The binder in this study, a nanobody, covered a patch made mostly of strands on an SRPBCC family protein from a Chloroflexota bacterium. Hydrophobic side chains lay at one side of the patch, and a mixture of arginines and acidic residues spread across the other.

The target sequence: MHIVHVATVTDTFRSAPDRIYRVLKGVAEGHGGELEWAEVIDRTGDRLLCDFWTEIQLARGHSFRFRTRETVELDPPFQLHYRHRSGPSRGLAETISIGAASSGLARVTYRAFYASPRRPFSLLFAFFAKPVAHLFMRAHYRELRRSVERSR

The starting nanobody, numbered sequentially rather than by an antibody scheme: QVQLQESGGGLVQAGGSLRLSCAASEHTSSGFSMGWFRQAPGKEREFVAAISSTSGSTYYADSVKGRFTISRDNAKRTQYLQMSSLKPEDTAVYYCAAKIGGYRYFSAEDVEYWGQGTQVTVSS

Folding the sequences together gives this model.
Amino acid sequence: MHIVHVATVTDTFRSAPDRIYRVLKGVAEGHGGELEWAEVIDRTGDRLLCDFWTEIQLARGHSFRFRTRETVELDPPFQLHYRHRSGPSRGLAETISIGAASSGLARVTYRAFYASPRRPFSLLFAFFAKPVAHLFMRAHYRELRRSVERSR
Amino acid sequence: QVQLQESGGGLVQAGGSLRLSCAASEHTSSGFSMGWFRQAPGKEREFVAAISSTSGSTYYADSVKGRFTISRDNAKRTQYLQMSSLKPEDTAVYYCAAKIGGYRYFSAEDVEYWGQGTQVTVSS
């Protein structure tokens, strides 16, 4: 198995780490927002099988909507792990880690890796997936910020 | 990329103890968990124990809980499985494993790196 790093995207939030974890857990449990939402297919303890739906707006009313089937391992209090089970992204594994930064701040780190038995395909996937991953994670962090910094 | 090498297997009498070691060729990132599987002749490979690379939290199969202890020395890039109160049913090839993700739901299909295996034989 050849593992290739796809992306690391880090940001800081004016929130306690625990609140960020609860929001992200809620997304995986079906309480997601407009950019991404989940449907829970099955659950065993802190492991969920989910269909995630993502909708990206393009110009002039065009959009892509797609579904990814993923397992989510809830690793309280400060980590979530996602593994893509089907489709063109099968083999992608993602971890969100939440830590304290400074007083009143939390640091959220997204890391994505792609695993394939064939090294050249892993490298090609990572090359094309890097800019997409950064784009999506900036959008997700914008939505997360709205949920944790000023949401009521 | 990561190579895992087991050592410490062998023959031991029932009730005895062994310590298995697994050395990694390079540090795994904070997104990995480490663990052990075993495979007896004619049986499927089964989970034994896992440890989180981040928190050091551990998880054990019910069949070994209370008898086996997994630990890690990050400075040496090595994990250990201390096996005590060994039974003939513990006879198997033991495999070191590394997986991206958590430690509590460690399935063989998610393992990215396997060791070559070390034989443990428990005689009556």

All structures here were models, and every effect on binding was a computed estimate that had not been tested at the bench. The nanobody's CDR3 loop made most of the contacts, reaching from the target's Ile3 and Phe113 across Arg83 and Glu73 to Asp46. Each variant was compared with its parent, the best design up to that point.

Changing glycine 102 to isoleucine, in CDR3, was strongly disfavored by the calculation. The glycine's backbone had formed a hydrogen bond with the target's Glu73, and the variant had no reliable bound position. A branched side chain may have crowded this close approach or restricted the loop's shape.

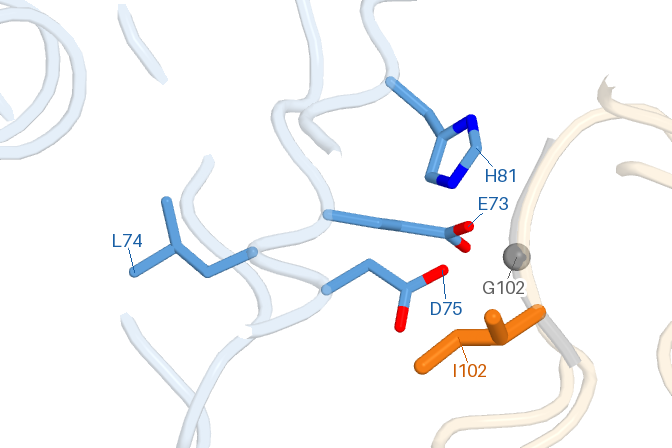
Glycine 102 to isoleucine near Glu73 and His81, with the old side chain in gray, the new one in orange and target residues in blue. Only one of the repeated predictions is pictured each time, with dashes for its possible hydrogen bonds; the discussion ignores those that don't recur across predictions.

A variant combining arginine 104 to alanine with aspartate 110 to tryptophan was predicted to bind much worse. Arg104 had paired with the target's Asp46 and hydrogen-bonded to the backbone of Leu74, while Asp110 had formed salt bridges with Arg47, Arg83 and Arg85. Neither replacement carried a charge, and the model could not place the nanobody with confidence. Either loss might have been responsible.

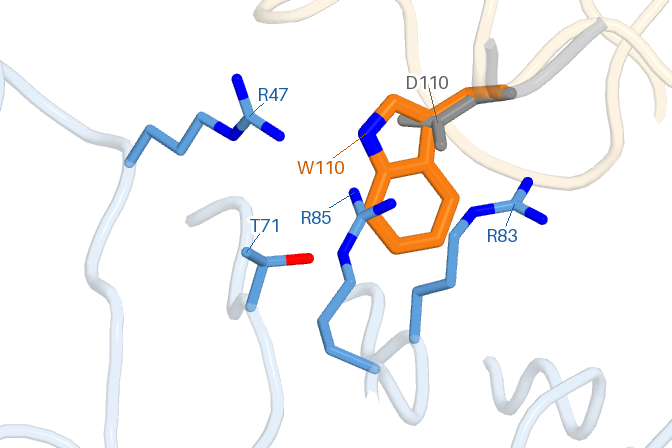
Aspartate 110 to tryptophan, laid onto the parent's pose, near target Arg47, Arg83 and Arg85.

Glycine 31 to threonine in CDR1, together with isoleucine 100 to leucine in CDR3, was favored by the calculation. Where the glycine had made no lasting contact, Thr31 rested against the target's Arg111 and Phe113, although the binder's Ser30 lost its hydrogen bond to Arg111. Leu100 kept the isoleucine's packing with Ile3, Ala93 and Phe113 and its backbone hydrogen bond to Arg83. The added CDR1 surface may have helped, but the substitutions were not tested separately. Both passed into the new parent.

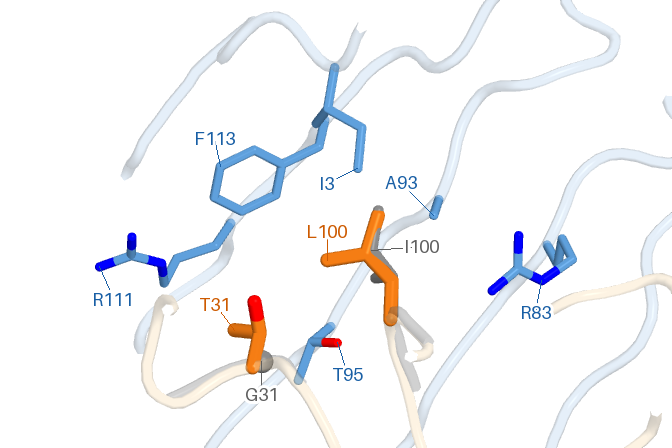
Glycine 31 to threonine and isoleucine 100 to leucine, with target Ile3, Ala93, Arg111 and Phe113.

With leucine 100 to glycine and glycine 101 to serine, predicted binding was far worse, and no convincing complex emerged. The first substitution removed the side chain covering the target's hydrophobic patch. The second added a hydroxyl where the loop had only grazed Glu73 and His81. Lost packing was a plausible cause, though the serine could have contributed.

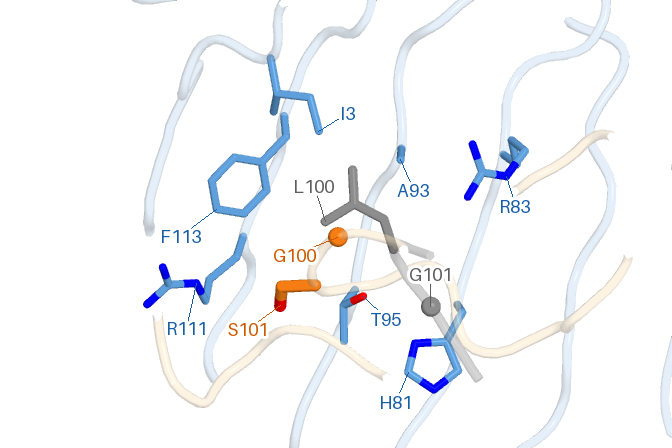
Leucine 100 to glycine and glycine 101 to serine, laid onto the parent's pose, near target Ile3, His81 and Phe113.

The calculation also heavily disfavored lysine 99 to arginine paired with aspartate 110 to leucine. Lys99 had formed a salt bridge with the target's Glu73 while lying near the like-charged Arg83, and Asp110 had paired with Arg83 and Arg85. Arginine preserved the first charge in a bulkier form, but leucine erased the second. The binding geometry became uncertain.

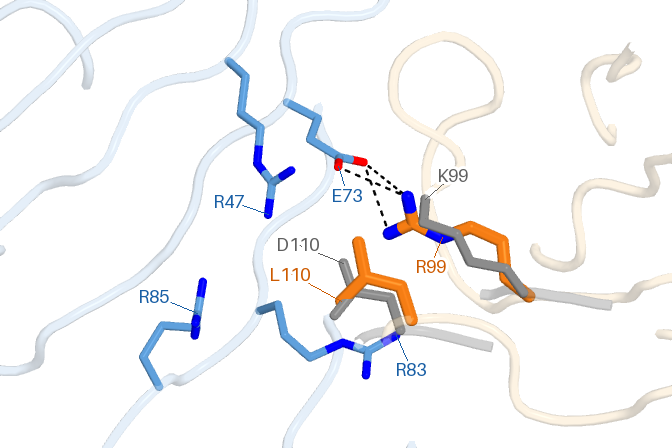
Lysine 99 to arginine and aspartate 110 to leucine, with target Glu73, Arg83 and Arg85.

On its own, aspartate 110 to asparagine was predicted to bind much worse. The amide only brushed the target's Glu73 and Arg83, the salt bridges disappeared, and the binder's Arg104 lost its hydrogen bond to Leu74. Because asparagine is nearly the same shape as aspartate, this pointed to the negative charge as the important feature, despite its closeness to the acidic Glu73.

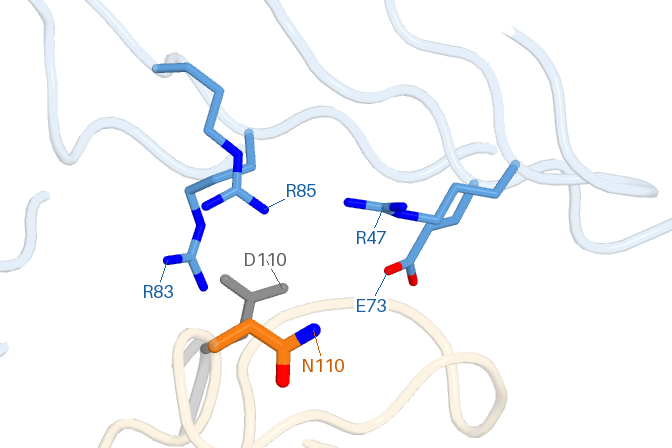
Aspartate 110 to asparagine among target Arg47, Glu73, Arg83 and Arg85.

Glycine 102 to alanine with glutamate 109 to tryptophan was disfavored by a wide margin. The parent had used these positions for the backbone hydrogen bond to the target's Glu73 and a salt bridge to Arg85, whereas the variant could not be reliably positioned. Even a methyl group might have been too much at 102, but the simultaneous loss of an acid left that open.

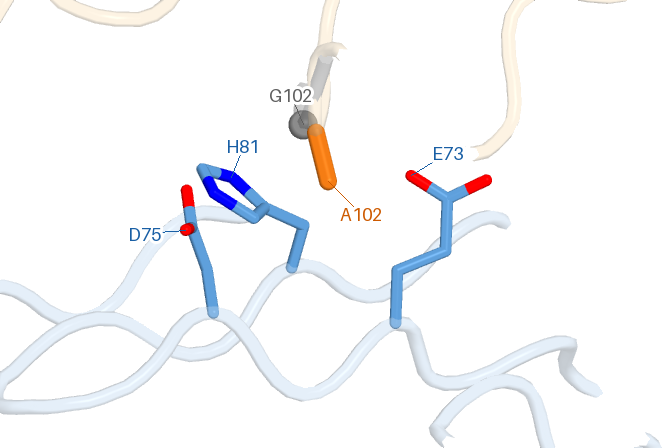
Glycine 102 to alanine beside target Glu73, Asp75 and His81.

Next, glycine 101 to tyrosine was predicted to bind far worse. The ring made extensive new contact with the target's His81, Ala93, Glu94, Thr95 and Phe113, and Thr54 in CDR2 gained a hydrogen bond to Gln79. However, the binder's Gly102 lost its bond to Glu73, and Thr31 came away from Arg111. The ring seemed to have made room for itself at the expense of more useful interactions.

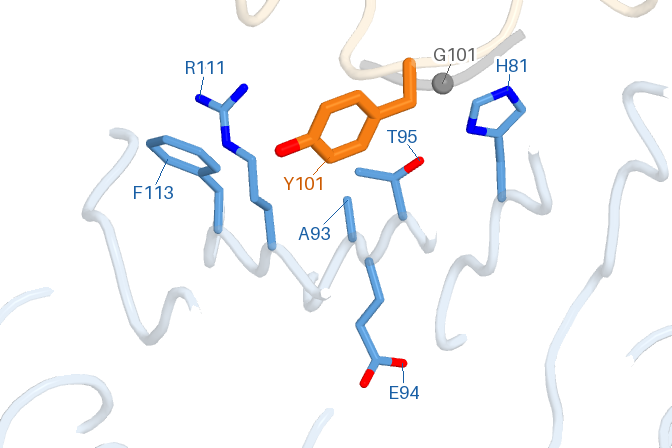
Glycine 101 to tyrosine against target His81, Ala93, Thr95 and Phe113.

Tyrosine 113 to lysine, at the end of CDR3, was predicted to bind better. The tyrosine had lain against the target's Ile3. Lysine kept that contact and added a hydrogen bond to the backbone of Met1, although the binder's Leu100 no longer touched Ile3. A long, flexible side chain with a polar tip probably suited this end of the target's chain. The variant became the parent.

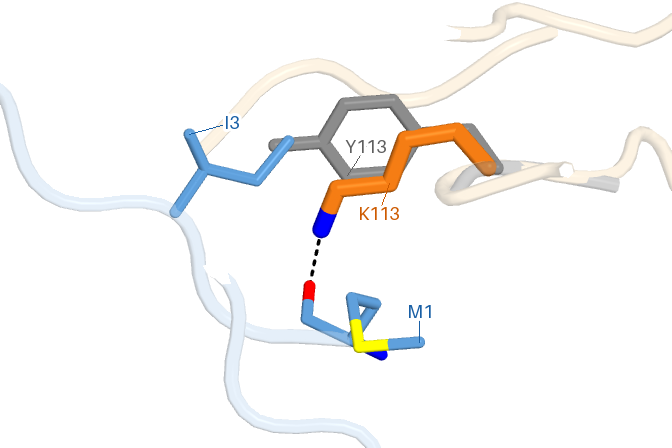
Tyrosine 113 to lysine beside target Met1 and Ile3.

Introducing glycine 102 to leucine alongside tyrosine 103 to leucine was sharply disfavored by the calculation. Gly102 had bonded to the target's Glu73 and Tyr103 had leaned on Asp75, but the variant yielded no dependable arrangement. The result fitted a need for glycine at 102, without excluding a role for the aromatic ring.

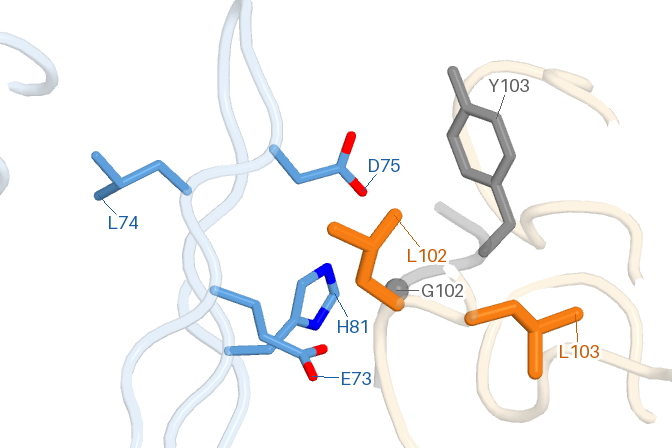
Glycine 102 to leucine and tyrosine 103 to leucine, near target Glu73, Asp75 and His81.

Aspartate 110 to lysine made predicted binding much worse. In this parent the aspartate had packed against the target's Arg83 and paired with Arg85. Reversing its charge left the nanobody without a well-defined placement, probably because repulsion from the arginines outweighed any attraction to Glu73.

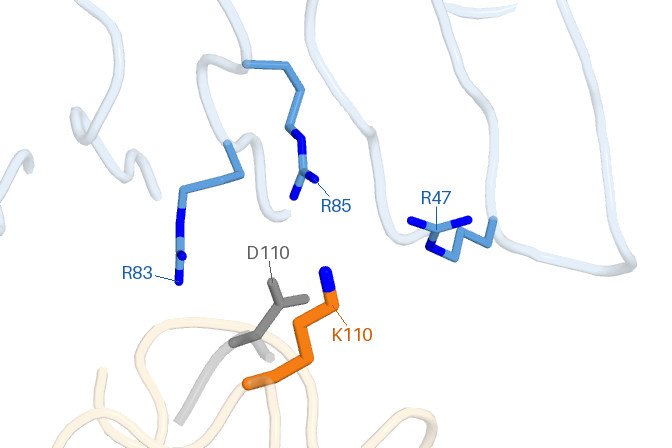
Aspartate 110 to lysine facing target Arg47, Arg83 and Arg85.

The substitution of glutamate 112 to glutamine was disfavored by the calculation. Glutamate had lain along the target's Met1 and Ile3 and formed a salt bridge with Arg83. Glutamine retained the Ile3 contact but lost Met1 and offered Arg83 only a neutral hydrogen bond, apparently an incomplete replacement for the charge.

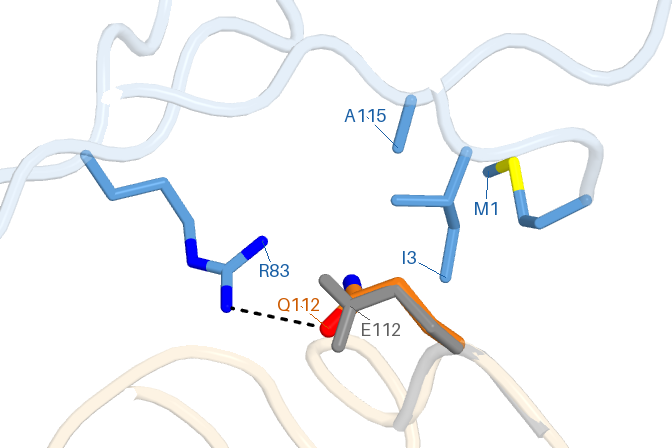
Glutamate 112 to glutamine with target Met1, Ile3 and Arg83.

A variant carrying serine 29 to arginine and glutamate 112 to isoleucine was predicted to bind far worse. Ser29, in CDR1, had made no consistent contact, while isoleucine at 112 could not pair with the target's Arg83. With no trustworthy complex to inspect, the effects of the added positive charge and the missing acid could not be separated.

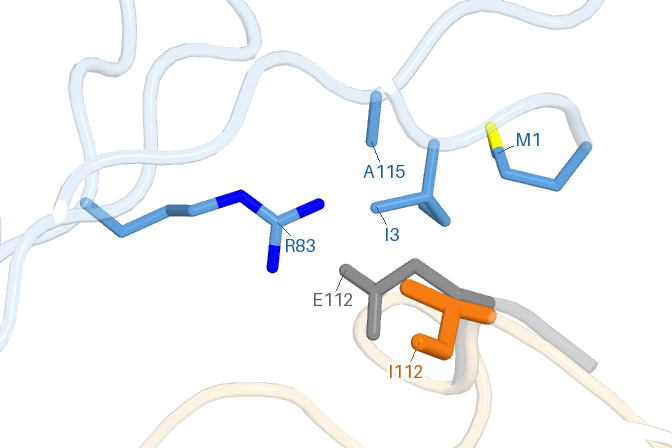
Glutamate 112 to isoleucine near target Met1, Ile3 and Arg83.

Glutamate 112 to leucine alone was strongly disfavored as well, and the bound position was again unresolved. Leucine might have suited the target's Met1 and Ile3, but it offered nothing polar to Arg83. The predicted order of glutamate, then glutamine, then leucine suggested that satisfying this arginine mattered more than extra hydrophobicity.

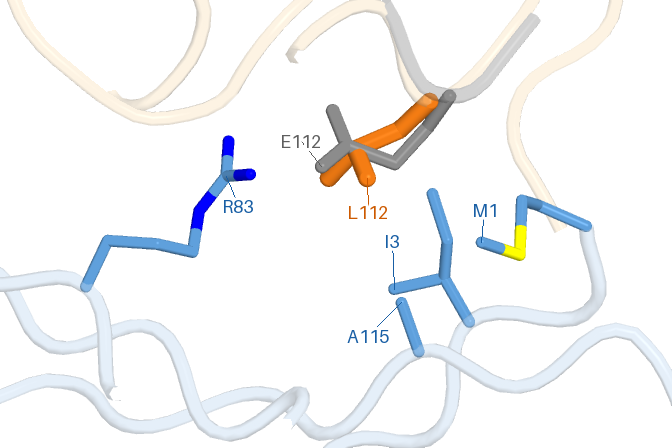
Glutamate 112 to leucine near target Met1, Ile3 and Arg83.

Tyrosine 105 to valine with serine 107 to glutamine was predicted to bind worse. Valine still touched the target's Arg47 and Glu73 but lost the tyrosine's packing and hydrogen bond at Asp46. Gln107 reached Arg47, where serine had made no steady contact. Elsewhere, the binder's Gly102 gained a backbone hydrogen bond to His81, Arg104 met Pro76, and Glu109 paired with Arg47. These gains may not have repaid the loss of the tyrosine's reach.

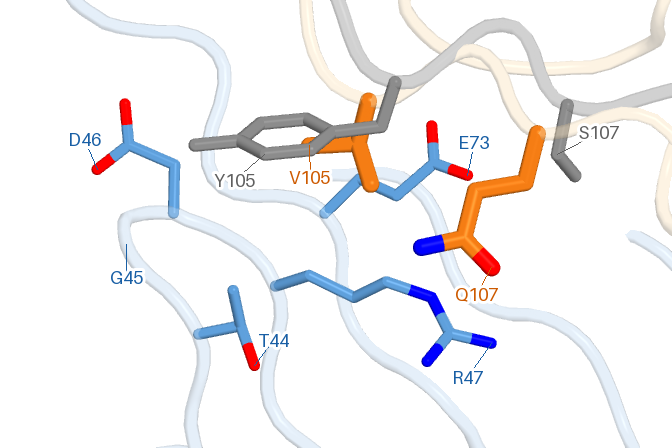
Tyrosine 105 to valine and serine 107 to glutamine, with target Asp46, Arg47 and Glu73.

The calculation strongly disfavored leucine 100 to valine combined with tyrosine 105 to aspartate, and it found no secure placement. Valine shortened the side chain that had met the target's Ala93 and Phe113. Aspartate replaced a ring with a negative charge close to Asp46 and Glu73. Poorer packing, repulsion or both could have been to blame.

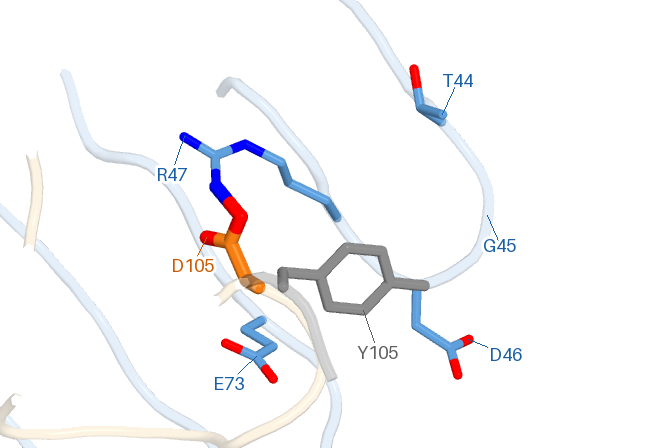
Tyrosine 105 to aspartate near target Asp46, Arg47 and Glu73.

Threonine 31 to isoleucine with serine 107 to arginine was predicted to bind much worse. Ile31 kept contact with the target's Phe113 but lost Arg111, and Arg107 pressed against the like-charged Arg47. The binder's Leu100 lost its hold on Arg83 and Phe113, and its framework Gln1 lost a hydrogen bond to the backbone of Ile3. Such scattered losses suggested a shifted interface, though neither substitution could be singled out.

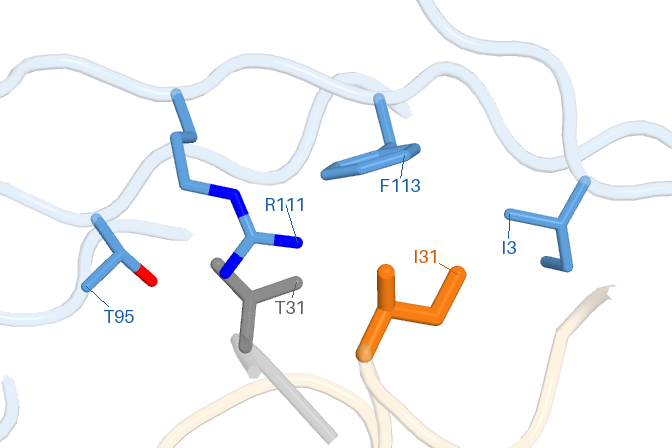
Threonine 31 to isoleucine beside target Thr95, Arg111 and Phe113.

Serine 29 to aspartate together with leucine 100 to isoleucine was favored by the calculation. Unlike the serine, Asp29 packed against the target's Arg111 and Phe113 and formed a salt bridge with Arg111. Ile100 preserved the leucine's contacts with Arg83, Ala93 and Phe113. The binder's Arg104 gained packing against Asp46, while Thr31 left Phe113. The new charge pair was a likely contributor, though it was never tested alone. Both substitutions were kept.

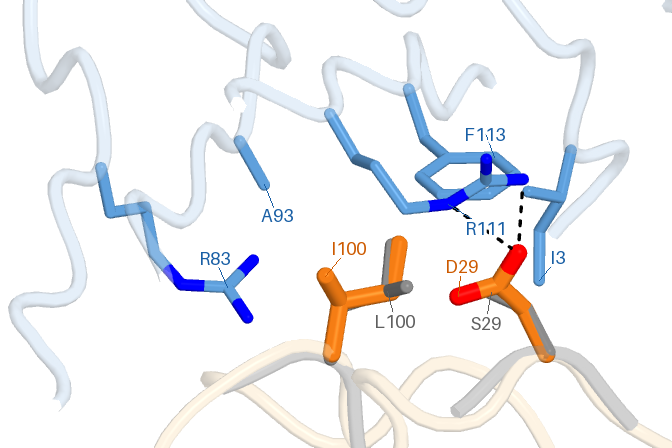
Serine 29 to aspartate and leucine 100 to isoleucine, with target Arg83, Ala93, Arg111 and Phe113.

That variant was the best design overall: QVQLQESGGGLVQAGGSLRLSCAASEHTDSTFSMGWFRQAPGKEREFVAAISSTSGSTYYADSVKGRFTISRDNAKRTQYLQMSSLKPEDTAVYYCAAKIGGYRYFSAEDVEKWGQGTQVTVSS

It differed from the start at Asp29, Thr31 and Lys113, position 100 having returned to isoleucine. It was predicted to bind far better than the starting nanobody, although confidence in its modeled interface was only moderate.

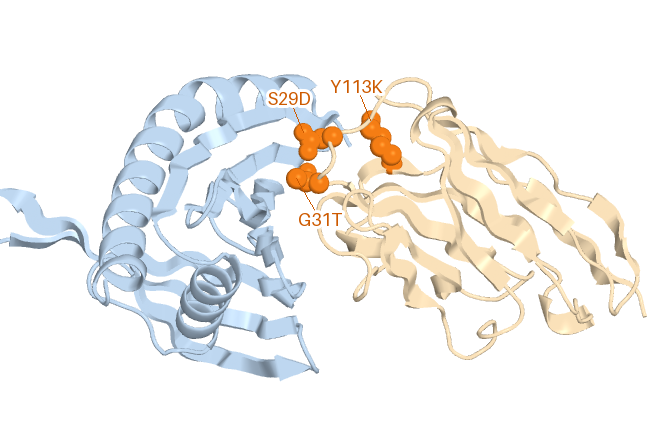
The final complex, with the target in pale blue, the binder in pale orange and side chains that differed from the start as orange spheres.

Against this target, the predictions favored acids facing the arginines, most clearly the binder's Asp110 and Glu112 around Arg83 and Arg85, and more tentatively Asp29 at Arg111. They favored lysine at binder position 113, beside the target's Met1 and Ile3, and glycines at 101 and 102, where the loop passed close to Glu73. On evidence from combined substitutions, they also favored isoleucine or leucine at 100 over the hydrophobic patch, threonine at 31, and keeping Lys99, Arg104 and Tyr105 against the target's Glu73 and Asp46. The changes to avoid were neutralizing or reversing the acids at 110 and 112, adding bulk at the CDR3 glycines and, less certainly, placing a positive charge beside the target's Arg47.